# Tuning a nanobody against Hcp

The nanobody in this study covered a surface made mostly of strands, where methionine, leucine and aromatic side chains lay among polar ones. That surface belonged to Hcp, a secreted protein of the type VI secretion system from Alphaproteobacteria.

Target sequence: MTIFMHYDGIEGEHSLNGEAGYIKLESLGWGMSRASGAVRAGLRARTEPAVTEVTCTKVSDTSTIGLLTEGFTGKFDRMVTISFVRQGTGMLLPYLVYTLGEAGIASFQHSSAGDGVPMESFAINFTTIDIKYTAYGDDLTGVSANILYNVATGD

Starting nanobody: QVQLQESGGGSVQAGGSLKLSCAASGRIGGIENLGWFRQAPGQDREFVATILWDGLAHYADSVKGRFTISRDNAKNTGYLQMNSLKPEDTAVYYCAAIIQDEDDPPIYTFYWGQGTQVTVSS

Backbone model:
């Protein structure tokens, strides 16, 4: 299983034998929560959902400077797609896809420890988040479902 | 309902180039993934290259640096540019695709093409 990111305007380091320059990620974290309100007069108090920024880790590569530049400029107008991919019969099967709209780099941390390669951690802020899951059968038939949420409008 | 049709096969001398095309037709909501496989006589069909809707590509080690996969989403067509061809690249080349229908939610179905012969002579 591999996690790939396409960040609008930023190329990654992966092989370019005619391939698109994608960015390989080591991890992704994201969450949603909703505070429970007290029940009054038979009704539960409504709360708005809170969503986190998408947090990612990666090994340092040629995308490092592009991502840092985005973080220093503070632009939040990009489209970012992050795909969880597995293989079936040699084909790449994207089974979980995050699409972030009006996105930008909110934070970036660089670290190196011990005998490992340099690692980076960054957070992506966004206005919209779409999460699509696709279930593939053994015959590679797939069925998908998605959820789209707009943080600015609450929809 | 969906059909994949390969074209561009033929004969070429070692060191030469060919460009294969794979056109998808029928009721297509989108092409999630498009790939190329090949089968030499007496061998199993082997993976060559694949490309996702967003351009993410992956290649078999035996063709890295020589072959380039690409796609034109407006034409529902994929391409395989094959450079520096070797006699061991001789095979029938098959297009394969995972194609999204127009339903909501969509259903993804895997299709094979008919195959096109590539022959590389020394």
């Amino acid at each position: 299983m591999t996690i790939f990111m396409h960040y609008d305007g930023i190329e990654g380091e992966h092989s370019l034998n005619g391939e698109a320059g994608y960015i390989k990620l080591e991890s992704l974290g994201w969450g949603m929560s909703r505070a429970s309100g007290a029940v009054r007069a038979g009704l539960r108090a409504r709360t708005e959902p809170a969503v986190t920024e998408v947090t990612c880790t990666k090994v340092s590569d040629t995308s490092t400077i592009g991502l840092l530049t985005e973080g220093f400029t503070g632009k939040f107008d990009r489209m970012v797609t992050i795909s969880f991919v597995r293989q079936g019969t040699g084909m790449l099967l994207p089974y979980l896809v995050y699409t972030l709209g009006e996105a930008g780099i909110a934070s970036f941390q660089h670290s190196s420890a011990g005998d490992g390669v340099p690692m980076e951690s960054f957070a992506i802020n966004f206005t919209t988040i779409d999460i699509k899951y696709t279930a593939y059968g053994d015959d590679l038939t797939g069925v998908s479902a998605n959820i789209l949420y707009n943080v600015a409008t609450g929809d | 309902q969906v059909q994949l049709q390969e074209s561009g096969g033929g004969s070429v001398q070692a060191g030469g180039s060919l460009k294969l095309s794979c056109a998808a037709s029928g009721r297509i909501g989108g092409i999630e993934n498009l790939g190329w496989f090949r089968q030499a006589p007496g061998q199993d069909r082997e993976f060559v290259a694949t490309i996702l809707w967003d351009g993410l590509a992956h290649y078999a080690d035996s063709v890295k640096g020589r072959f380039t996969i690409s796609r034109d989403n407006a034409k529902n067509t994929g391409y395989l540019q094959m450079n520096s061809l070797k006699p061991e690249d001789t095979a029938v080349y098959y297009c394969a695709a995972i194609i999204q229908d127009e339903d909501d939610p969509p259903i993804y179905t895997f299709y094979w093409g008919q195959g096109t012969q590539v022959t590389v002579s020394s």

All structures and changes in binding were computed, and none was measured. Each step mutated the baseline, meaning the best nanobody so far. Residues are numbered sequentially along each chain, not by an antibody scheme, and CDR1 to CDR3 are the nanobody's binding loops.

1. The first step put isoleucine in place of Leu34 in CDR1 and alanine in place of His58 in CDR2. Leu34 had grazed the target's Met91, while His58 had hydrogen-bonded to its Gln87 and rested on Leu92. Computed binding went up, and both mutations were kept. Ala58 retained Leu92 but lost the hydrogen bond, and the nanobody's Leu52 and Ile98 reached target Val85 and Leu140, respectively. Nonpolar repacking may have helped, though neither mutation could be credited alone.

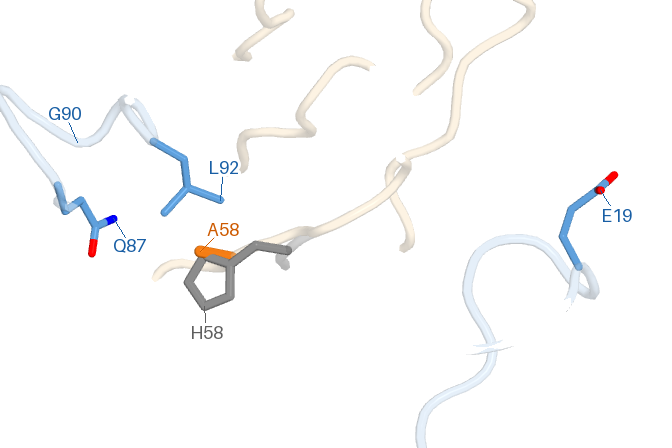
Alanine (orange) in place of His58 (gray), with target Glu19, Gln87, Gly90 and Leu92 in blue. In every panel, a dashed line is a polar contact in that particular model; the discussion ignores those that don't recur across predictions.

2. Next came glutamine in place of Asn33 in CDR1 and glutamate in place of Tyr108 in CDR3. Asn33 had touched target Met91 and hydrogen-bonded to Leu92's backbone. Tyr108 had lain against target Thr134, with hydrogen bonds to Lys132 and Gly142. Predicted affinity decreased, and the pair was dropped. The backbone bonds survived, but Glu108 traded Lys132 and Thr134 for a hydrogen bond to Tyr136. Partly burying a charge may have been costly, as may lengthening residue 33.

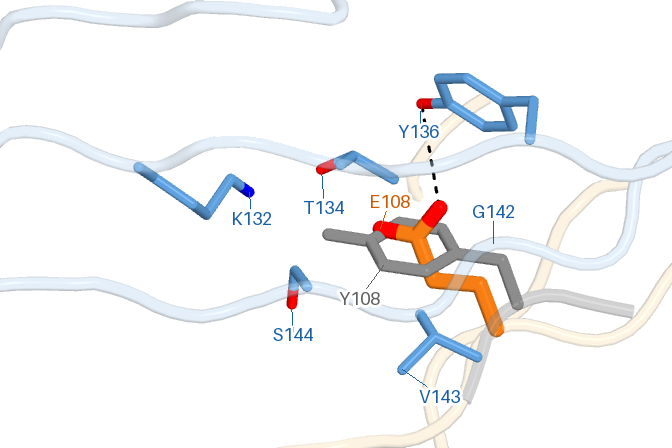
Glutamate in place of Tyr108, with target Lys132, Thr134 and Tyr136.

3. CDR2 received leucine in place of Thr50 and isoleucine in place of both Ala57 and Ala58. Thr50 had sat against target Met91 and Leu92; Ala58 had also contacted Leu92, and Ala57 had skimmed it. The variant scored far below the baseline and was discarded. It could not be placed reliably on the target, so crowding by the larger side chains was only a guess.

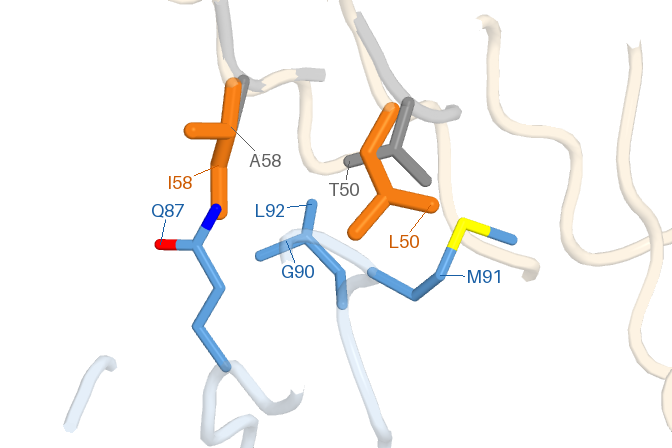
Leucine in place of Thr50 and isoleucine in place of Ala58, overlaid on the earlier pose beside target Met91 and Leu92.

4. This step tried valine in place of Thr50, the neighbor of target Met91 and Leu92, and isoleucine in place of CDR2's Leu56, which had touched target Phe4 and Leu92. Computed binding went down sharply, and neither was kept. No trustworthy complex emerged. Both swaps roughly preserved size, suggesting that the missing threonine hydroxyl or the altered branching mattered.

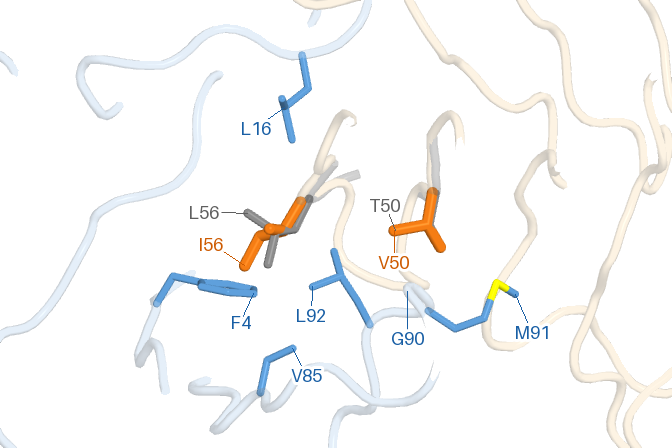
Isoleucine in place of Leu56 and valine in place of Thr50, overlaid on the earlier pose beside target Phe4, Met91 and Leu92.

5. Serine in place of Ala57, at the fringe of target Leu92, accompanied arginine in place of Tyr108, the partner of target Lys132, Thr134 and Gly142. The pair was predicted to be harmful and was rejected. Arg108 gained a hydrogen bond to target Ser144 but brought its positive charge near Lys132. Repulsion was a plausible cause, although the serine could have contributed.

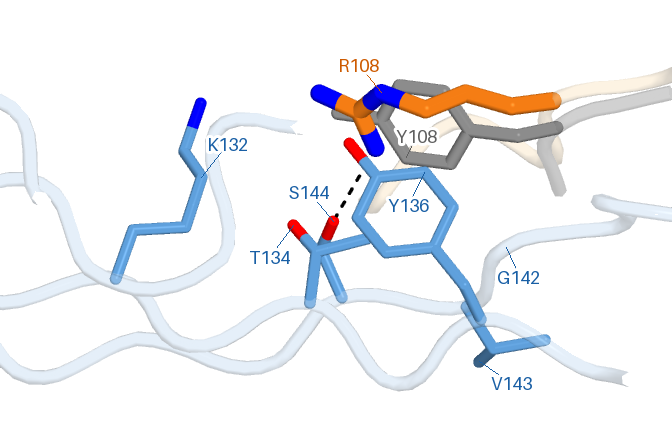
Arginine in place of Tyr108, with target Lys132, Tyr136 and Ser144.

6. CDR3 took tyrosine in place of Glu102, which had made no lasting contact with Hcp. Predicted affinity increased, and the mutation joined the baseline. The tyrosine found no stable partner either, but the nanobody's Asp54 met target His6 and its Pro105 met target Ala145. The benefit was presumably indirect.

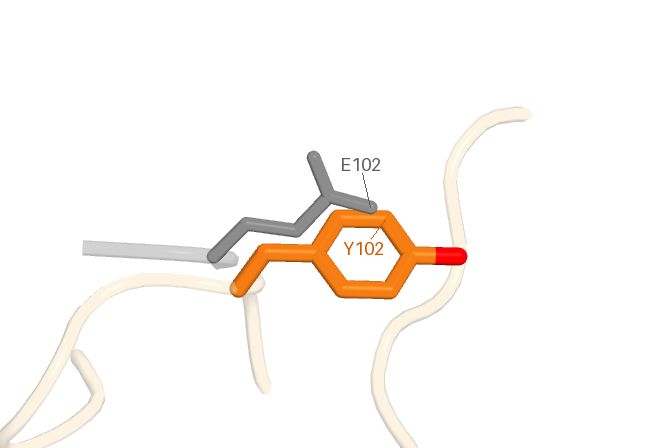
Tyrosine in place of Glu102, with no target residue near enough to draw.

7. Isoleucine in place of Leu56 returned on its own. The leucine now lay among target Phe4, Tyr22, Val85 and Leu92. The variant scored level with the baseline and was not adopted. Ile56 kept only the aromatic partners, which apparently sufficed. This cast suspicion on the loss of Thr50 in step 4.

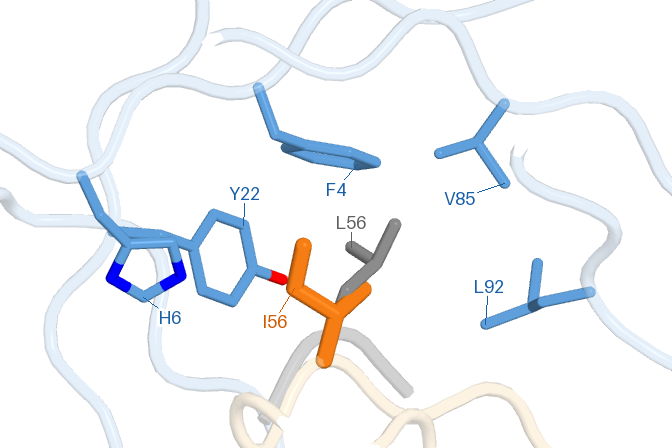
Isoleucine in place of Leu56, with target Phe4, Tyr22, Val85 and Leu92.

8. Serine went in place of Pro106, a CDR3 residue whose backbone had hydrogen-bonded to target Ser144. The mutation was expected to help and was carried forward. Ser106 added a bond between its own backbone and that of Ser144, while neighboring Pro105 drew back from the target. Proline lacks an amide hydrogen and restricts the chain, so removing it probably let the backbones pair better.

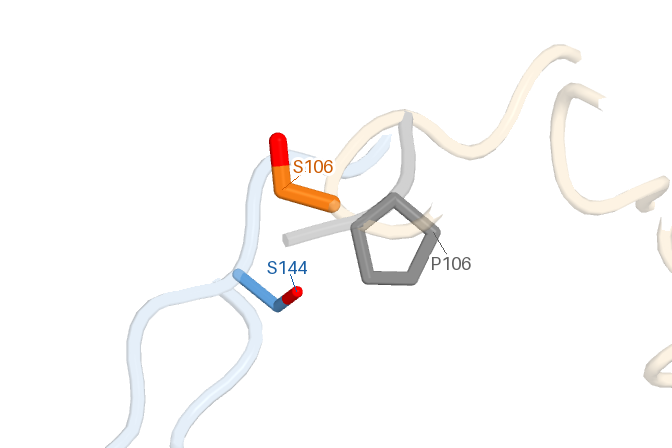
Serine in place of Pro106, with target Ser144.

9. The next variant had methionine in place of Leu56 and glutamine in place of CDR3's Pro105. The leucine had contacted target Phe4, Tyr22, Val85 and Leu92, and the proline had brushed Ser144. Computed binding held steady, so the baseline stood. Both newcomers kept the same partners, and flexible, nonpolar methionine seemed an adequate stand-in for leucine.

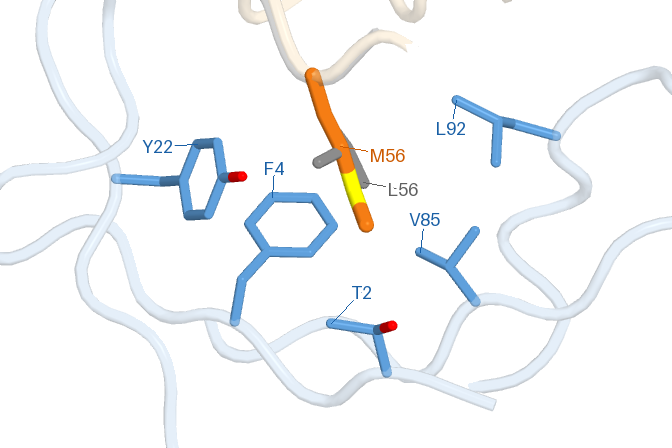
Methionine in place of Leu56, with target Phe4, Tyr22, Val85 and Leu92.

10. This step combined valine in place of Ile31 in CDR1, histidine in place of Ala58, and leucine in place of Ile107 in CDR3. Ile31 had lacked a regular partner, Ala58 had touched target Leu92, and Ile107 had grazed Gly142. Predicted affinity hardly moved, and none was retained. His58 restored the hydrogen bond to target Gln87, but packing lost elsewhere against Val85 and Met91 may have offset it.

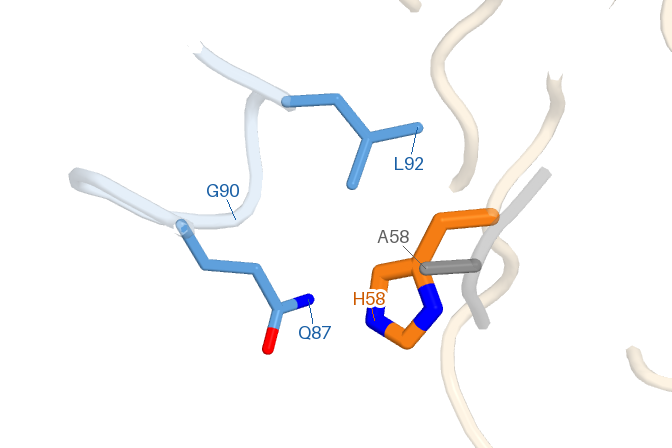
Histidine in place of Ala58, with target Gln87, Gly90 and Leu92.

11. Valine in place of Ile31 and isoleucine in place of Leu56 were joined by threonine in place of Asn33. Ile31 had no firm contact, Leu56 had occupied the patch around target Phe4, and Asn33 had engaged Met91 and Leu92's backbone. The trio scored above the baseline and replaced it. Thr33 kept the backbone hydrogen bond and also leaned on Leu92, which residues 56 and 58 released. The nanobody's Ala96 and Ile98 closed on Met91. A snugger fit there may explain the gain, but the threonine was never tested alone.

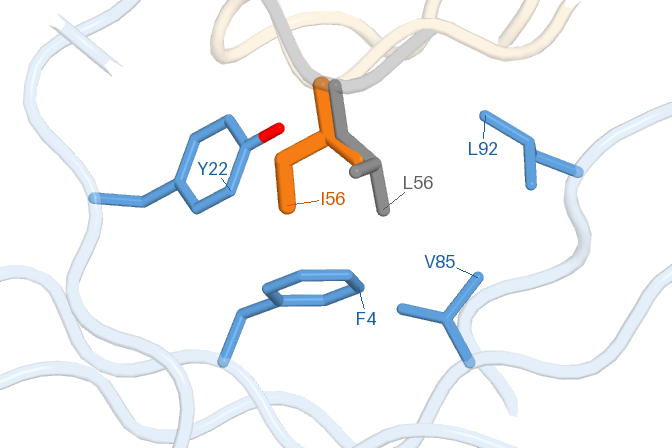
Isoleucine in place of Leu56, with target Phe4, Tyr22, Val85 and Leu92.

12. Leucine in place of Ile107, at the edge of target Gly142, was then tried singly. It was predicted to be harmless but no improvement, and was left out. Leu107 only skimmed Gly142 and Val143, probably too lightly for its shape to matter.

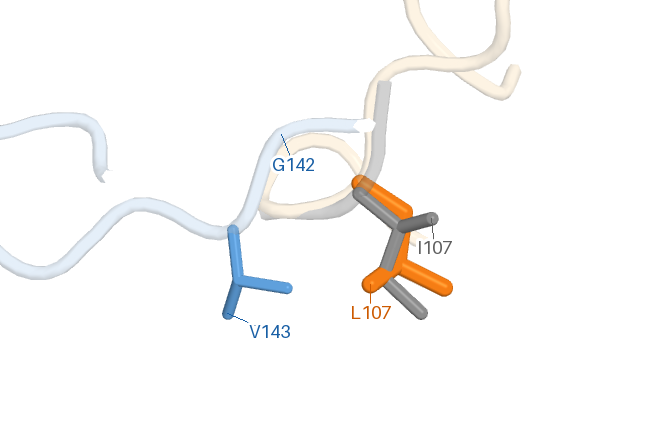
Leucine in place of Ile107, with target Gly142 and Val143.

13. In CDR2, alanine stood in place of Ile51, which had just reached target Leu92. Computed binding stayed about the same, and isoleucine remained. Ala51 grazed target Leu16 and Leu92, and the backbone of nanobody Ile69 hydrogen-bonded to target Asn17. Bulk at position 51 appeared dispensable for the interface.

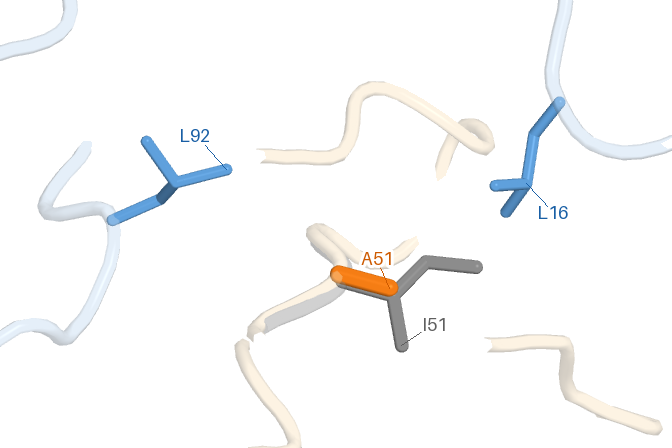
Alanine in place of Ile51, with target Leu16 and Leu92.

14. Tyrosine was put in place of CDR2's Asp54, which had touched and hydrogen-bonded to target His6. Predicted affinity was essentially unchanged, as was the choice of baseline. The ring lay against His6 and Thr81 without that bond, and nanobody Glu32 lost its bond to target Tyr136. New packing may have balanced the polar losses.

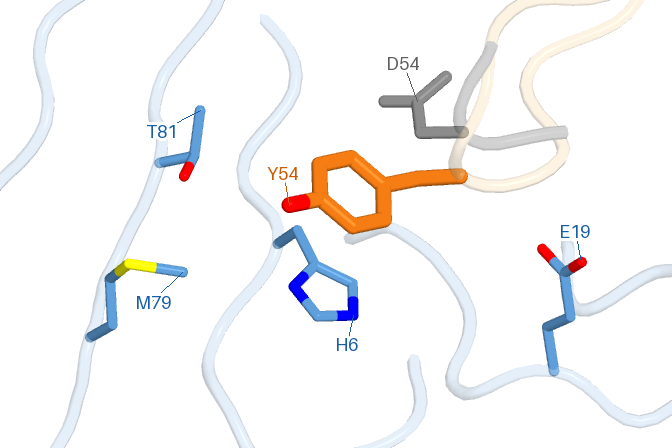
Tyrosine in place of Asp54, with target His6 and Thr81.

15. Valine in place of Ile34 shortened a CDR1 side chain in glancing contact with target Met91. The variant scored alongside the baseline and was set aside. Valine made the same faint contact, suggesting that the extra carbon did little.

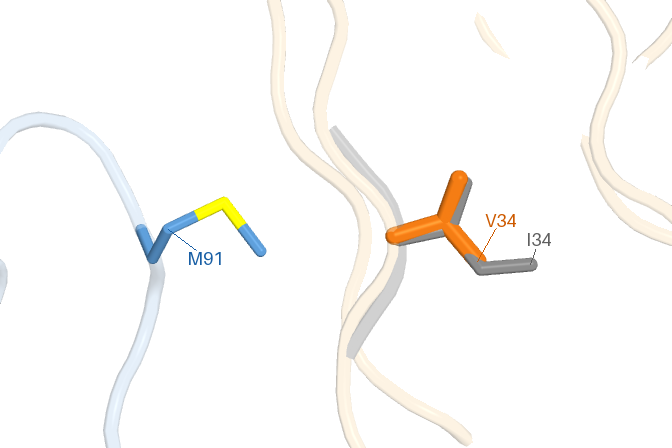
Valine in place of Ile34, with target Met91.

16. Histidine in place of Asp54 came with threonine in place of Ser106. The old residues had hydrogen-bonded to target His6 and Ser144, respectively. The pair was predicted to be neutral and was not kept. His54 left His6 and merely brushed target Ala20 and Ser83, so that bond seemed optional. Thr106 preserved the Ser144 bonds, likely because they came from its backbone.

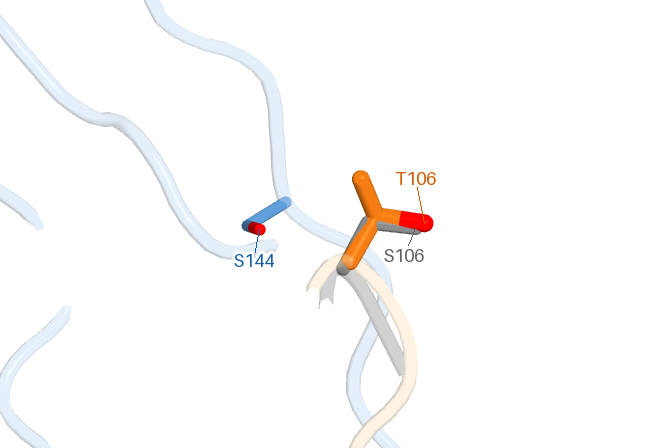
Threonine in place of Ser106, with target Ser144.

17. Threonine went in place of Tyr108, which had contacted target Lys132, Thr134 and Gly142. Computed binding showed no clear shift, and tyrosine stayed. Thr108 lost Lys132 and Thr134 but kept the backbone pairing with Gly142 and added a side-chain hydrogen bond to it. The ring thus looked replaceable, making charge a likelier problem than its loss in steps 2 and 5.

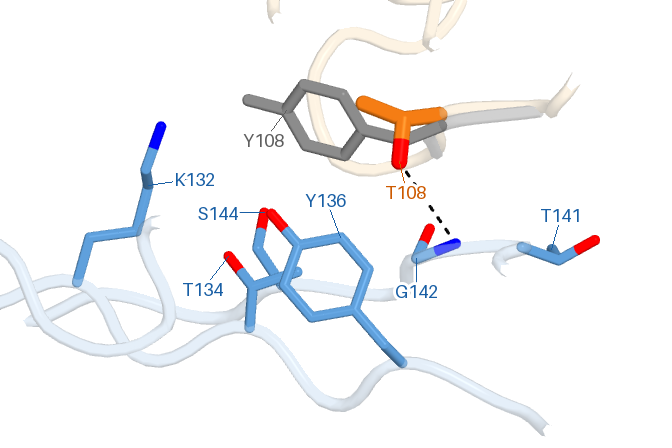
Threonine in place of Tyr108, with target Lys132, Thr134 and Gly142.

The best design came from step 11, and its predicted binding was far above the start's. Its new residues were Val31, Thr33, Ile34, Ile56, Ala58, Tyr102 and Ser106.

Final nanobody: QVQLQESGGGSVQAGGSLKLSCAASGRIGGVETIGWFRQAPGQDREFVATILWDGIAAYADSVKGRFTISRDNAKNTGYLQMNSLKPEDTAVYYCAAIIQDYDDPSIYTFYWGQGTQVTVSS

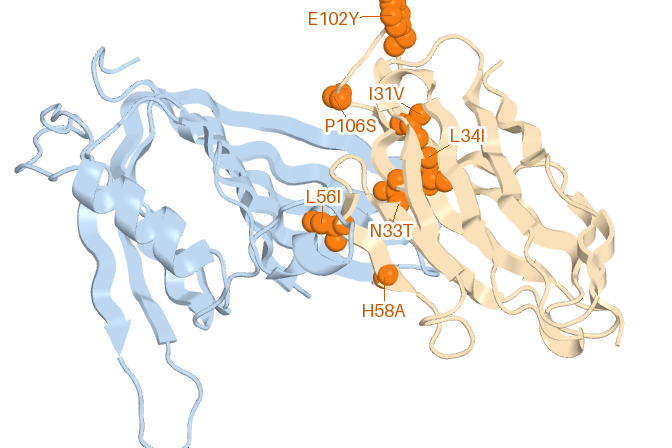
The final complex, with Hcp pale blue, the nanobody pale orange and the mutated side chains as orange spheres.

The predictions favored a binder that surrounded target Met91 and Leu92. Nanobody Phe37, Ala96, Ile98 and Phe110 gave Met91 nonpolar company, while the compact Thr33 and Thr50 touched both target residues, with Thr33 also bonding to Leu92's backbone. Position 56 suited a medium-sized nonpolar side chain against target Phe4 and Tyr22, whether leucine, isoleucine or methionine.

In CDR3, the predictions favored backbone pairing with target Gly142 and Ser144, with serine or threonine over proline at 106 and uncharged tyrosine or threonine at 108. Tyrosine was preferred to glutamate at 102, for unclear reasons. The changes to avoid, each seen only in combination with other mutations, were a charge of either sign at 108 and, above all, a purely nonpolar replacement for Thr50.